# Mutating a minibinder against ribosomal protein bS20

The target is small ribosomal subunit protein bS20, from Bacteria candidate phyla.

Target sequence: MPNKRAAMKDLRQSKKRQARNIKMQTHVKHSYKDIQTLLRMGKTGEATQALLAFQKTADKAARGKSVHRNKANRMKSRLMKRLAGA

Starting binder, the first reference: SPRDEEIRDLEIEFEIDEMEADLYAELAALAARRGDHEMAEDIREILEDLDRELRSIRARIEALAQ

A model of the two together, with the target as the first chain:
């Protein structure tokens, strides 16, 4: 079967990527709980900064950047100014 | 299988987007409670994009699962 060698390479690369994604999912869930805690404490500035900062992690886990993350990134300075000291 | 792997990848994307939507919704509510309605509106624009993305991902999962 001419596609078997290519399929086996694709499977190995897919498993490697899946393992990275699982690690990223765990990190994202941990960050999610940390950010929730900051919000519940009223530390909205720290929560906003943490949420915007983990965009790269979320992009990697979710196969790249998205429209909402690009918009959040463009709004970053405005959002942070409004939450200074929160 | 490649189809099952694609579905799993989409489910991961959906879960991450759901978590972000929840956090942005809490942030918007906090901003509104503090009277910063401009910030709350800015965050709602992000949530609108998230909502469209979540619907798109769900539709793709459903199409592949048939």
């Amino acid at each position: 079967m001419p596609n078997k060698r290519a399929a086996m390479k694709d499977l190995r690369q897919s498993k490697k990527r899946q393992a990275r994604n699982i690690k990223m999912q765990t990190h994202v869930k941990h960050s999610y709980k940390d950010i929730q805690t900051l919000l519940r404490m009223g530390k909205t500035g720290e929560a906003t900064q943490a949420l915007l900062a983990f965009q790269k992690t979320a992009d990697k886990a979710a196969r790249g950047k998205s429209v909402h993350r690009n918009k959040a990134n463009r709004m970053k300075s405005r959002l942070m100014k409004r939450l200074a000291g929160a | 299988s490649p189809r099952d792997e694609e579905i799993r990848d989409l489910e991961i994307e959906f879960e991450i987007d759901e978590m972000e939507a929840d956090l942005y919704a809490e942030l918007a509510a906090l901003a509104a409670r503090r009277g910063d309605h401009e910030m709350a509106e800015d965050i709602r624009e992000i949530l609108e994009d998230l909502d469209r993305e979540l619907r798109s991902i769900r539709a793709r999962i459903e199409a592949l699962a048939q």

All structures and binding changes here are computed predictions, not measurements.

## 1. Leu23 to Gln and Glu38 to Leu

The binder's Leu23 rests against target Tyr32, Ile35, Gln36 and Leu51, while its Glu38 forms a salt bridge with target Arg82. What happens when Leu23 becomes Gln and Glu38 becomes Leu?

The variant scores far below the reference, with no reliable binding pose. A polar amide may suit the largely hydrophobic patch poorly, but the loss of Glu38 could also contribute.

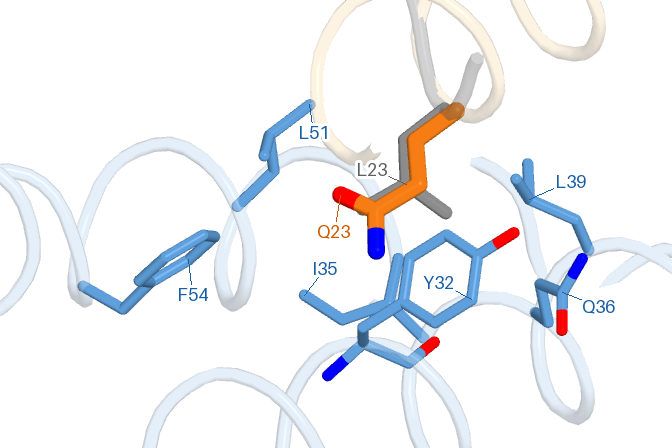
Leu23 to Gln, overlaid on the reference pose, with the old side chain gray, the new one orange and target residues including Tyr32, Ile35 and Leu51 blue. Each close-up shows one of several predicted models, with close polar atoms joined by dashes; the description keeps to bonds found in a majority of the models.

## 2. Leu23 to Tyr

Does the same patch accept an aromatic ring, with Leu23 to Tyr as the only mutation?

Predicted affinity decreases sharply, and the binder's placement is again uncertain. Both variants fit the idea that this site prefers a medium-sized, nonpolar side chain.

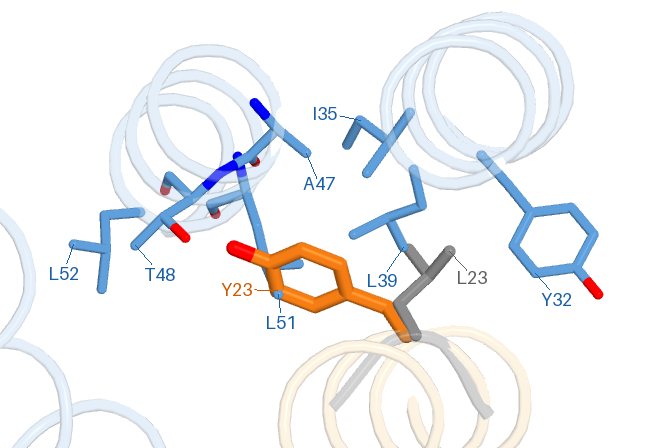
Leu23 to Tyr, overlaid on the reference pose near target Tyr32, Ile35 and Leu51.

## 3. Ile12 to Trp

Ile12, in the binder's first helix, touches target Asn21 and Gln25. How does a much larger Trp fare?

It ranks higher and becomes the reference. Trp12 contacts target Gln25, Val28, Lys29 and Ala61, so its broad ring probably buries more surface. Elsewhere, binder Glu20 gains a salt bridge to target Lys76, while hydrogen bonds to target Ser14 and Gln25 disappear.

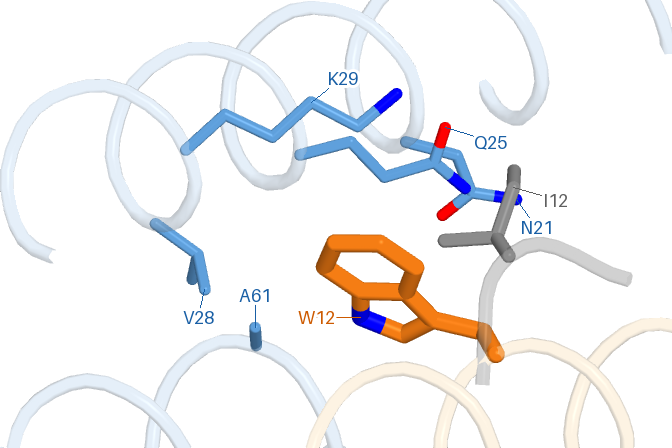
Ile12 to Trp among target Gln25, Val28, Lys29 and Ala61.

## 4. Ile46 to Val and Asp49 to Leu

On the binder's second helix, Ile46 meets target Ala72, Met75 and Lys76. Its neighbor Asp49 touches target Lys71 and hydrogen-bonds to the backbone of Ala72. What follows from Ile46 to Val with Asp49 to Leu?

The result is a predicted gain, and both mutations join the reference. Val46 still touches target Met75 and Lys76, while Leu49 lies against Lys71, Ala72 and Met75. Hydrophobic cover for the methionine may help, though neither mutation is isolated here.

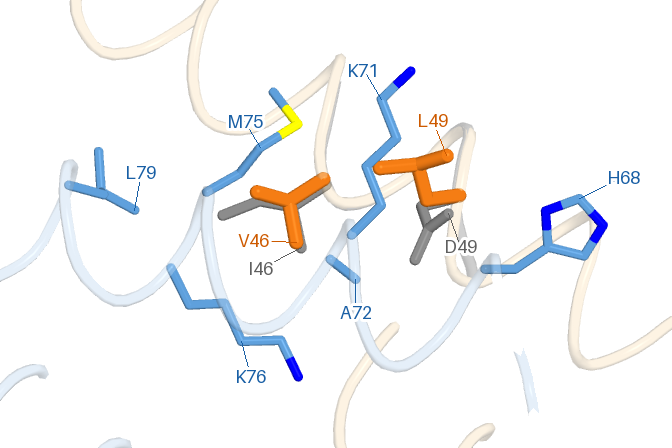
Ile46 to Val and Asp49 to Leu, facing target Lys71, Ala72, Met75 and Lys76.

## 5. Ile16 to Val and Tyr24 to Glu

Binder Ile16 contacts target Phe54 and Ala58, and binder Tyr24 contacts target Leu51, Lys76 and Met80. What if they become Val and Glu, respectively?

The predicted loss is large, and no dependable pose emerges. Both mutations remove nonpolar surface, and Glu would put a charge beside hydrophobic residues, so either could be responsible.

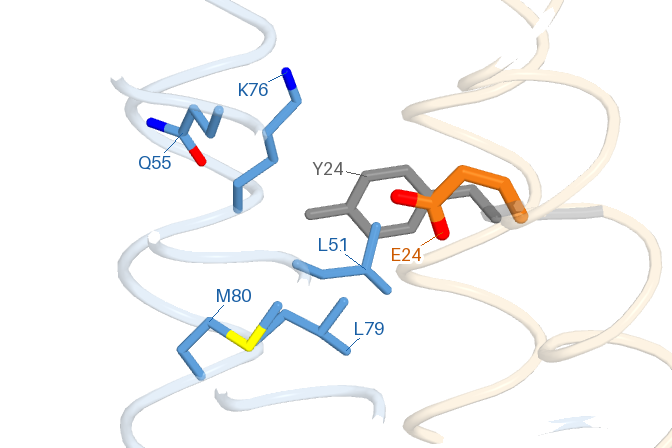
Tyr24 to Glu, overlaid on the reference pose near target Leu51, Lys76 and Met80.

## 6. Glu26 to Val and Asp42 to Glu

Binder Glu26 hydrogen-bonds to target Gln36 and pairs with Arg40, while binder Asp42 pairs with target Arg82. Where do Glu26 to Val and Asp42 to Glu leave the design?

It underperforms in silico. Glu42 keeps its salt bridge, but Val26 trades its polar partners for contact with target Leu39, which seems the likelier cost.

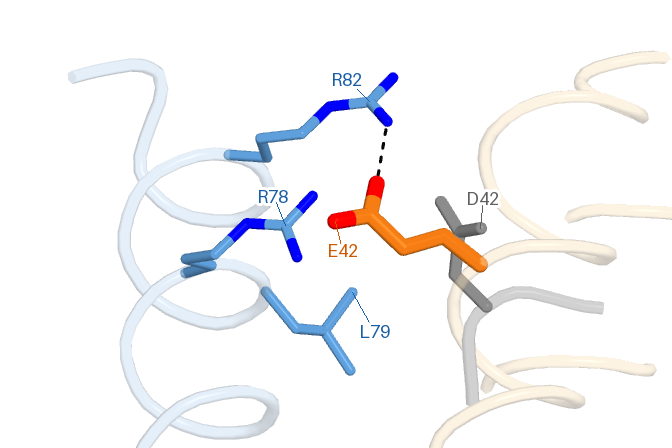
Asp42 to Glu beside target Arg78, Leu79 and Arg82.

## 7. Arg52 to His

The binder's Arg52 leans on target His68. Does changing it to His matter?

The variant ranks about level with the reference and is not kept. His52 touches the same histidine, suggesting that this contact does not need arginine's length or charge.

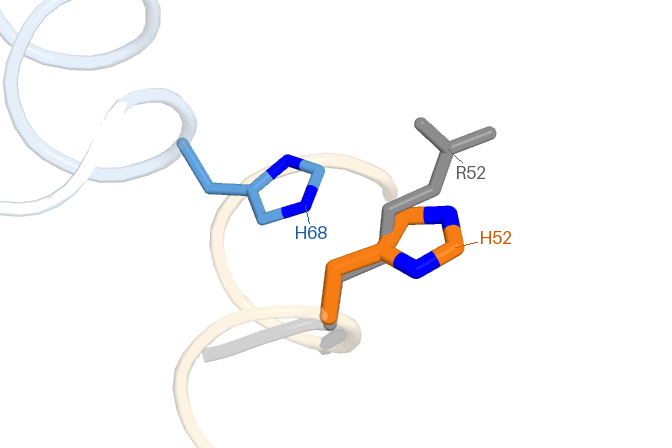
Arg52 to His next to target His68.

## 8. Met19 to Arg

Binder Met19 sits against the rings of target Tyr32 and Phe54. What does a charged Arg do here?

Predicted affinity barely moves, and the reference stands. Arg19 loses target Phe54 but retains Tyr32, perhaps because its long hydrocarbon stem partly replaces methionine.

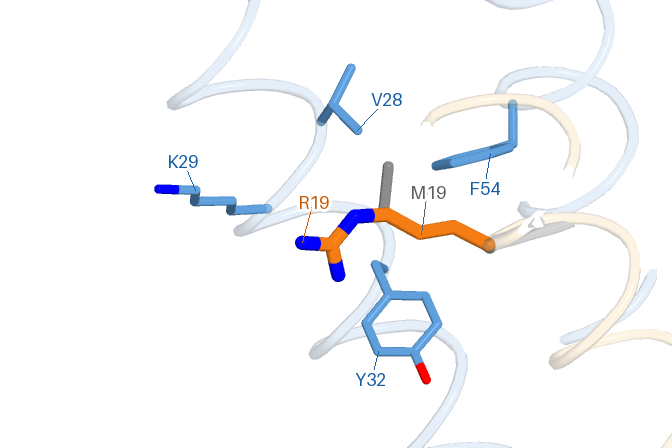
Met19 to Arg near target Tyr32 and Phe54.

## 9. Tyr24 to Arg and Arg60 to Glu

Binder Tyr24 lies among target Leu51, Lys76 and Met80, whereas binder Arg60 has no consistent partner. How does Tyr24 to Arg combine with Arg60 to Glu?

This variant ranks far lower. Arg24 keeps target Leu51 and hydrogen-bonds to Gln55, but leaves Lys76 and Met80. Replacing a ring with a positive charge near that lysine is a plausible cause, although an effect of Glu60 cannot be excluded.

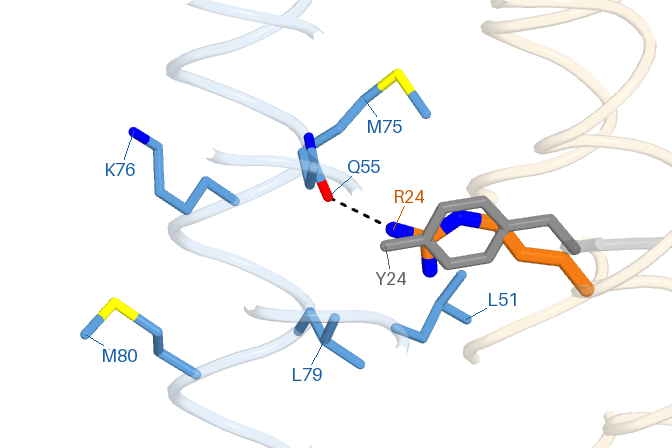
Tyr24 to Arg among target Leu51, Gln55, Lys76 and Met80.

## 10. Leu49 to Tyr

Binder Leu49 covers target Lys71, Ala72 and Met75. How does Tyr compare?

It scores below the reference. Tyr49 touches the same residues, so its own partners do not explain the result. Its bulk may shift the binder, whose Ile16 loses contact with target Phe54.

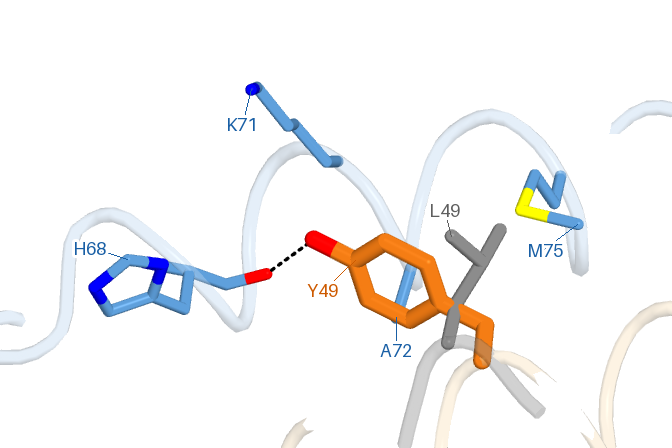
Leu49 to Tyr against target Lys71, Ala72 and Met75.

## 11. Glu20 to Lys

Binder Glu20 touches target Phe54 and forms a salt bridge with Lys76. What comes of reversing its charge with Lys?

A large predicted loss follows. Lys20 pairs with target Asp59 instead, and binder Asp9 and Glu13 lose their bonds to target Arg63. Repulsion from target Lys76 probably rearranges the interface.

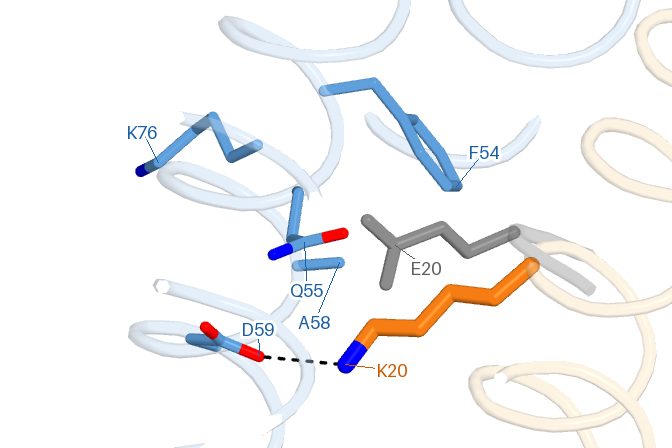
Glu20 to Lys near target Phe54, Asp59 and Lys76.

## 12. Leu49 to Asp and Leu50 to Tyr

Beside binder Leu49, which meets target Lys71, Ala72 and Met75, binder Leu50 only grazes target Ala72 and Lys76. What if Leu49 returns to Asp and Leu50 becomes Tyr?

Predicted affinity decreases. Asp49 regains its hydrogen bond to the backbone of target Ala72 but loses Lys71 and Met75, and Tyr50 makes little contact. This fits a preference for Leu at binder position 49, though Tyr50 may share the cost.

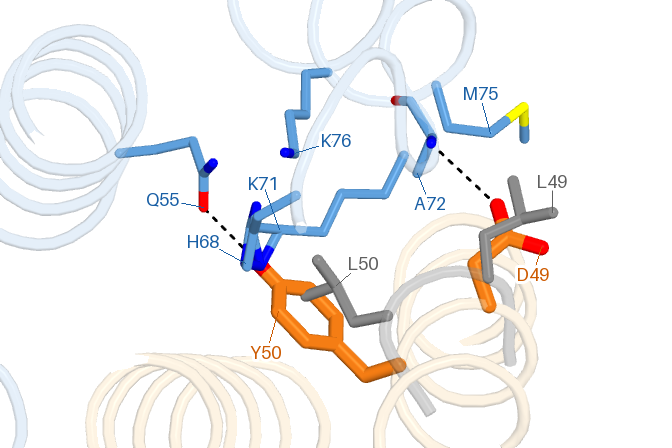
Leu49 to Asp and Leu50 to Tyr near target Gln55, Ala72, Met75 and Lys76.

## 13. Arg34 to Glu

At the end of the binder's first helix, Arg34 hydrogen-bonds to target Thr44 and the backbone of Gly42. What is the effect of Glu here?

The variant underperforms heavily in silico and cannot be placed with confidence. A likely reason is that a carboxylate cannot donate hydrogen bonds as arginine does.

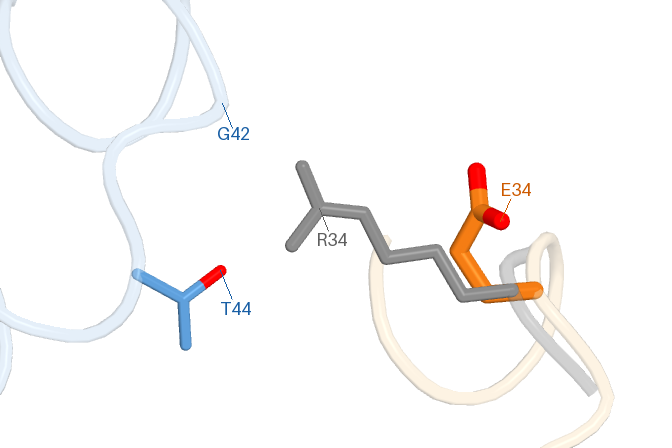
Arg34 to Glu, overlaid on the reference pose beside target Gly42 and Thr44.

## 14. Met19 to Trp

What happens if binder Met19, against target Tyr32 and Phe54, grows into Trp?

It scores about the same, so Met stays. Trp19 keeps both partners and adds target Val28 and Lys29, while binder Glu15 loses its salt bridge to that lysine. These changes may cancel, or the position may simply be tolerant.

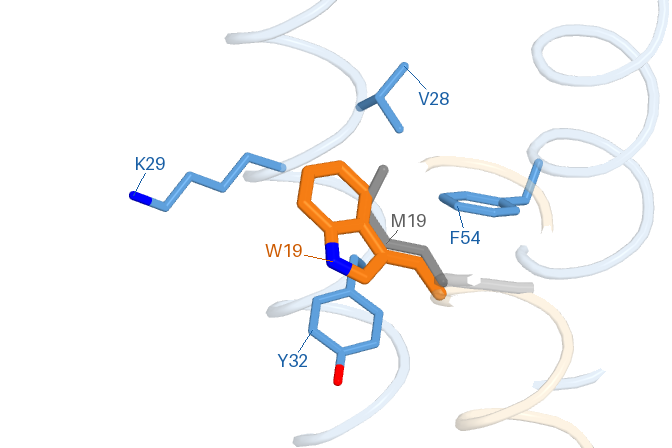
Met19 to Trp among target Val28, Lys29, Tyr32 and Phe54.

## 15. Asp17 to Glu

Binder Asp17 pairs with target Arg69. Does lengthening it to Glu make a difference?

Predicted affinity is essentially unchanged, and the reference remains. Glu17 makes the same salt bridge, presumably because the flexible arginine accommodates either length.

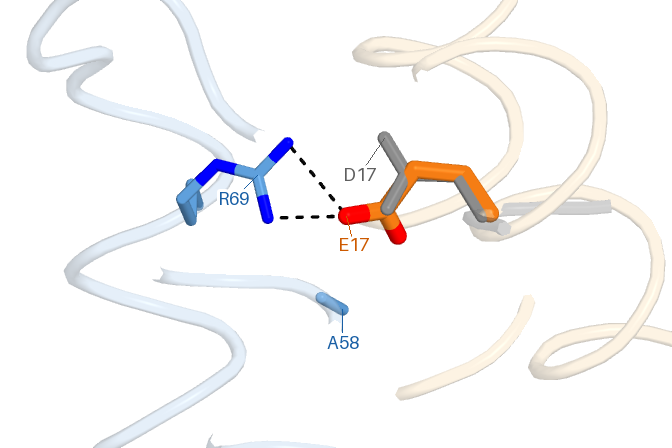
Asp17 to Glu near target Ala58 and Arg69.

## 16. Glu15 to Ala and Val46 to Phe

Binder Glu15 pairs with target Lys29, and binder Val46 touches target Met75 and Lys76. How do Glu15 to Ala and Val46 to Phe fare together?

They rank lower. Ala15 has no lasting contact, Phe46 keeps valine's partners, and binder Ile16 and Met19 lose target Phe54. The missing salt bridge, displacement by the larger ring, or both could account for this.

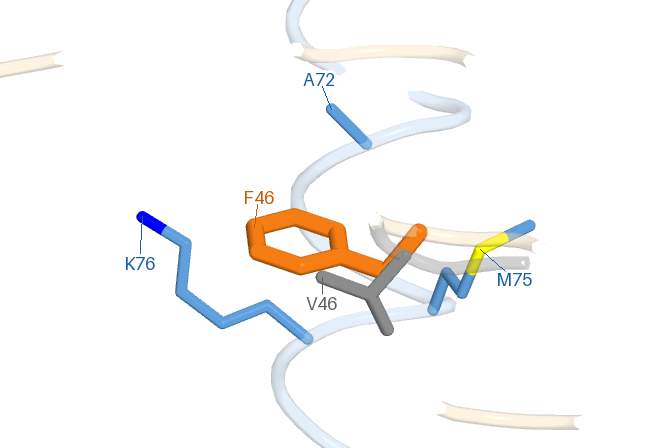
Val46 to Phe beside target Ala72, Met75 and Lys76.

## What this target wants from a binder

The best design carries Ile12 to Trp, Ile46 to Val and Asp49 to Leu. It ranks far higher than the start, with a confidently predicted interface.

Final binder: SPRDEEIRDLEWEFEIDEMEADLYAELAALAARRGDHEMAEDIREVLELLDRELRSIRARIEALAQ

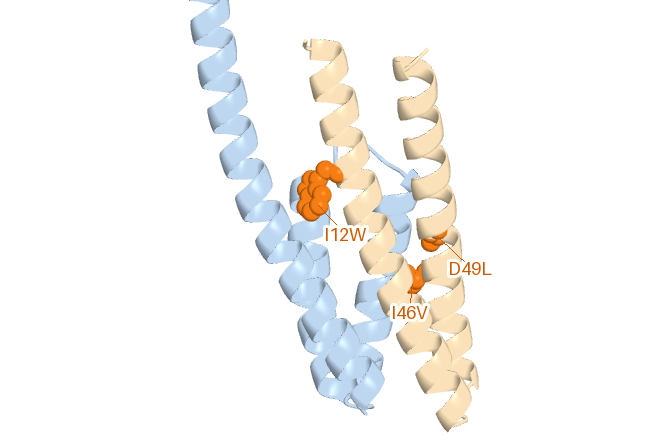
The final complex, with the target pale blue, the binder pale orange and the side chains that differ from the start as orange spheres.

The predictions favor hydrophobic contact along both binder helices: a broad Trp at position 12, and Leu rather than Tyr at 23 and 49. Ile16, Tyr24 and a compact Val46 also appear suitable, though that evidence comes from paired mutations.

Around this surface, they favor acidic side chains facing the target's basic ones, most clearly binder Glu20 opposite target Lys76. Either Asp or Glu serves at binder position 17, and Glu15 and Glu26 may be worth keeping. Position 34 instead favors Arg, probably as a hydrogen-bond donor, while 19 and 52 tolerate the replacements tried.

The predictions argue against reversing the binder's charge at 20 or 34 and against Tyr at 23 or 49. Less certainly, they disfavor Gln at 23, charge at 24 or 49, and a bulky ring at 46.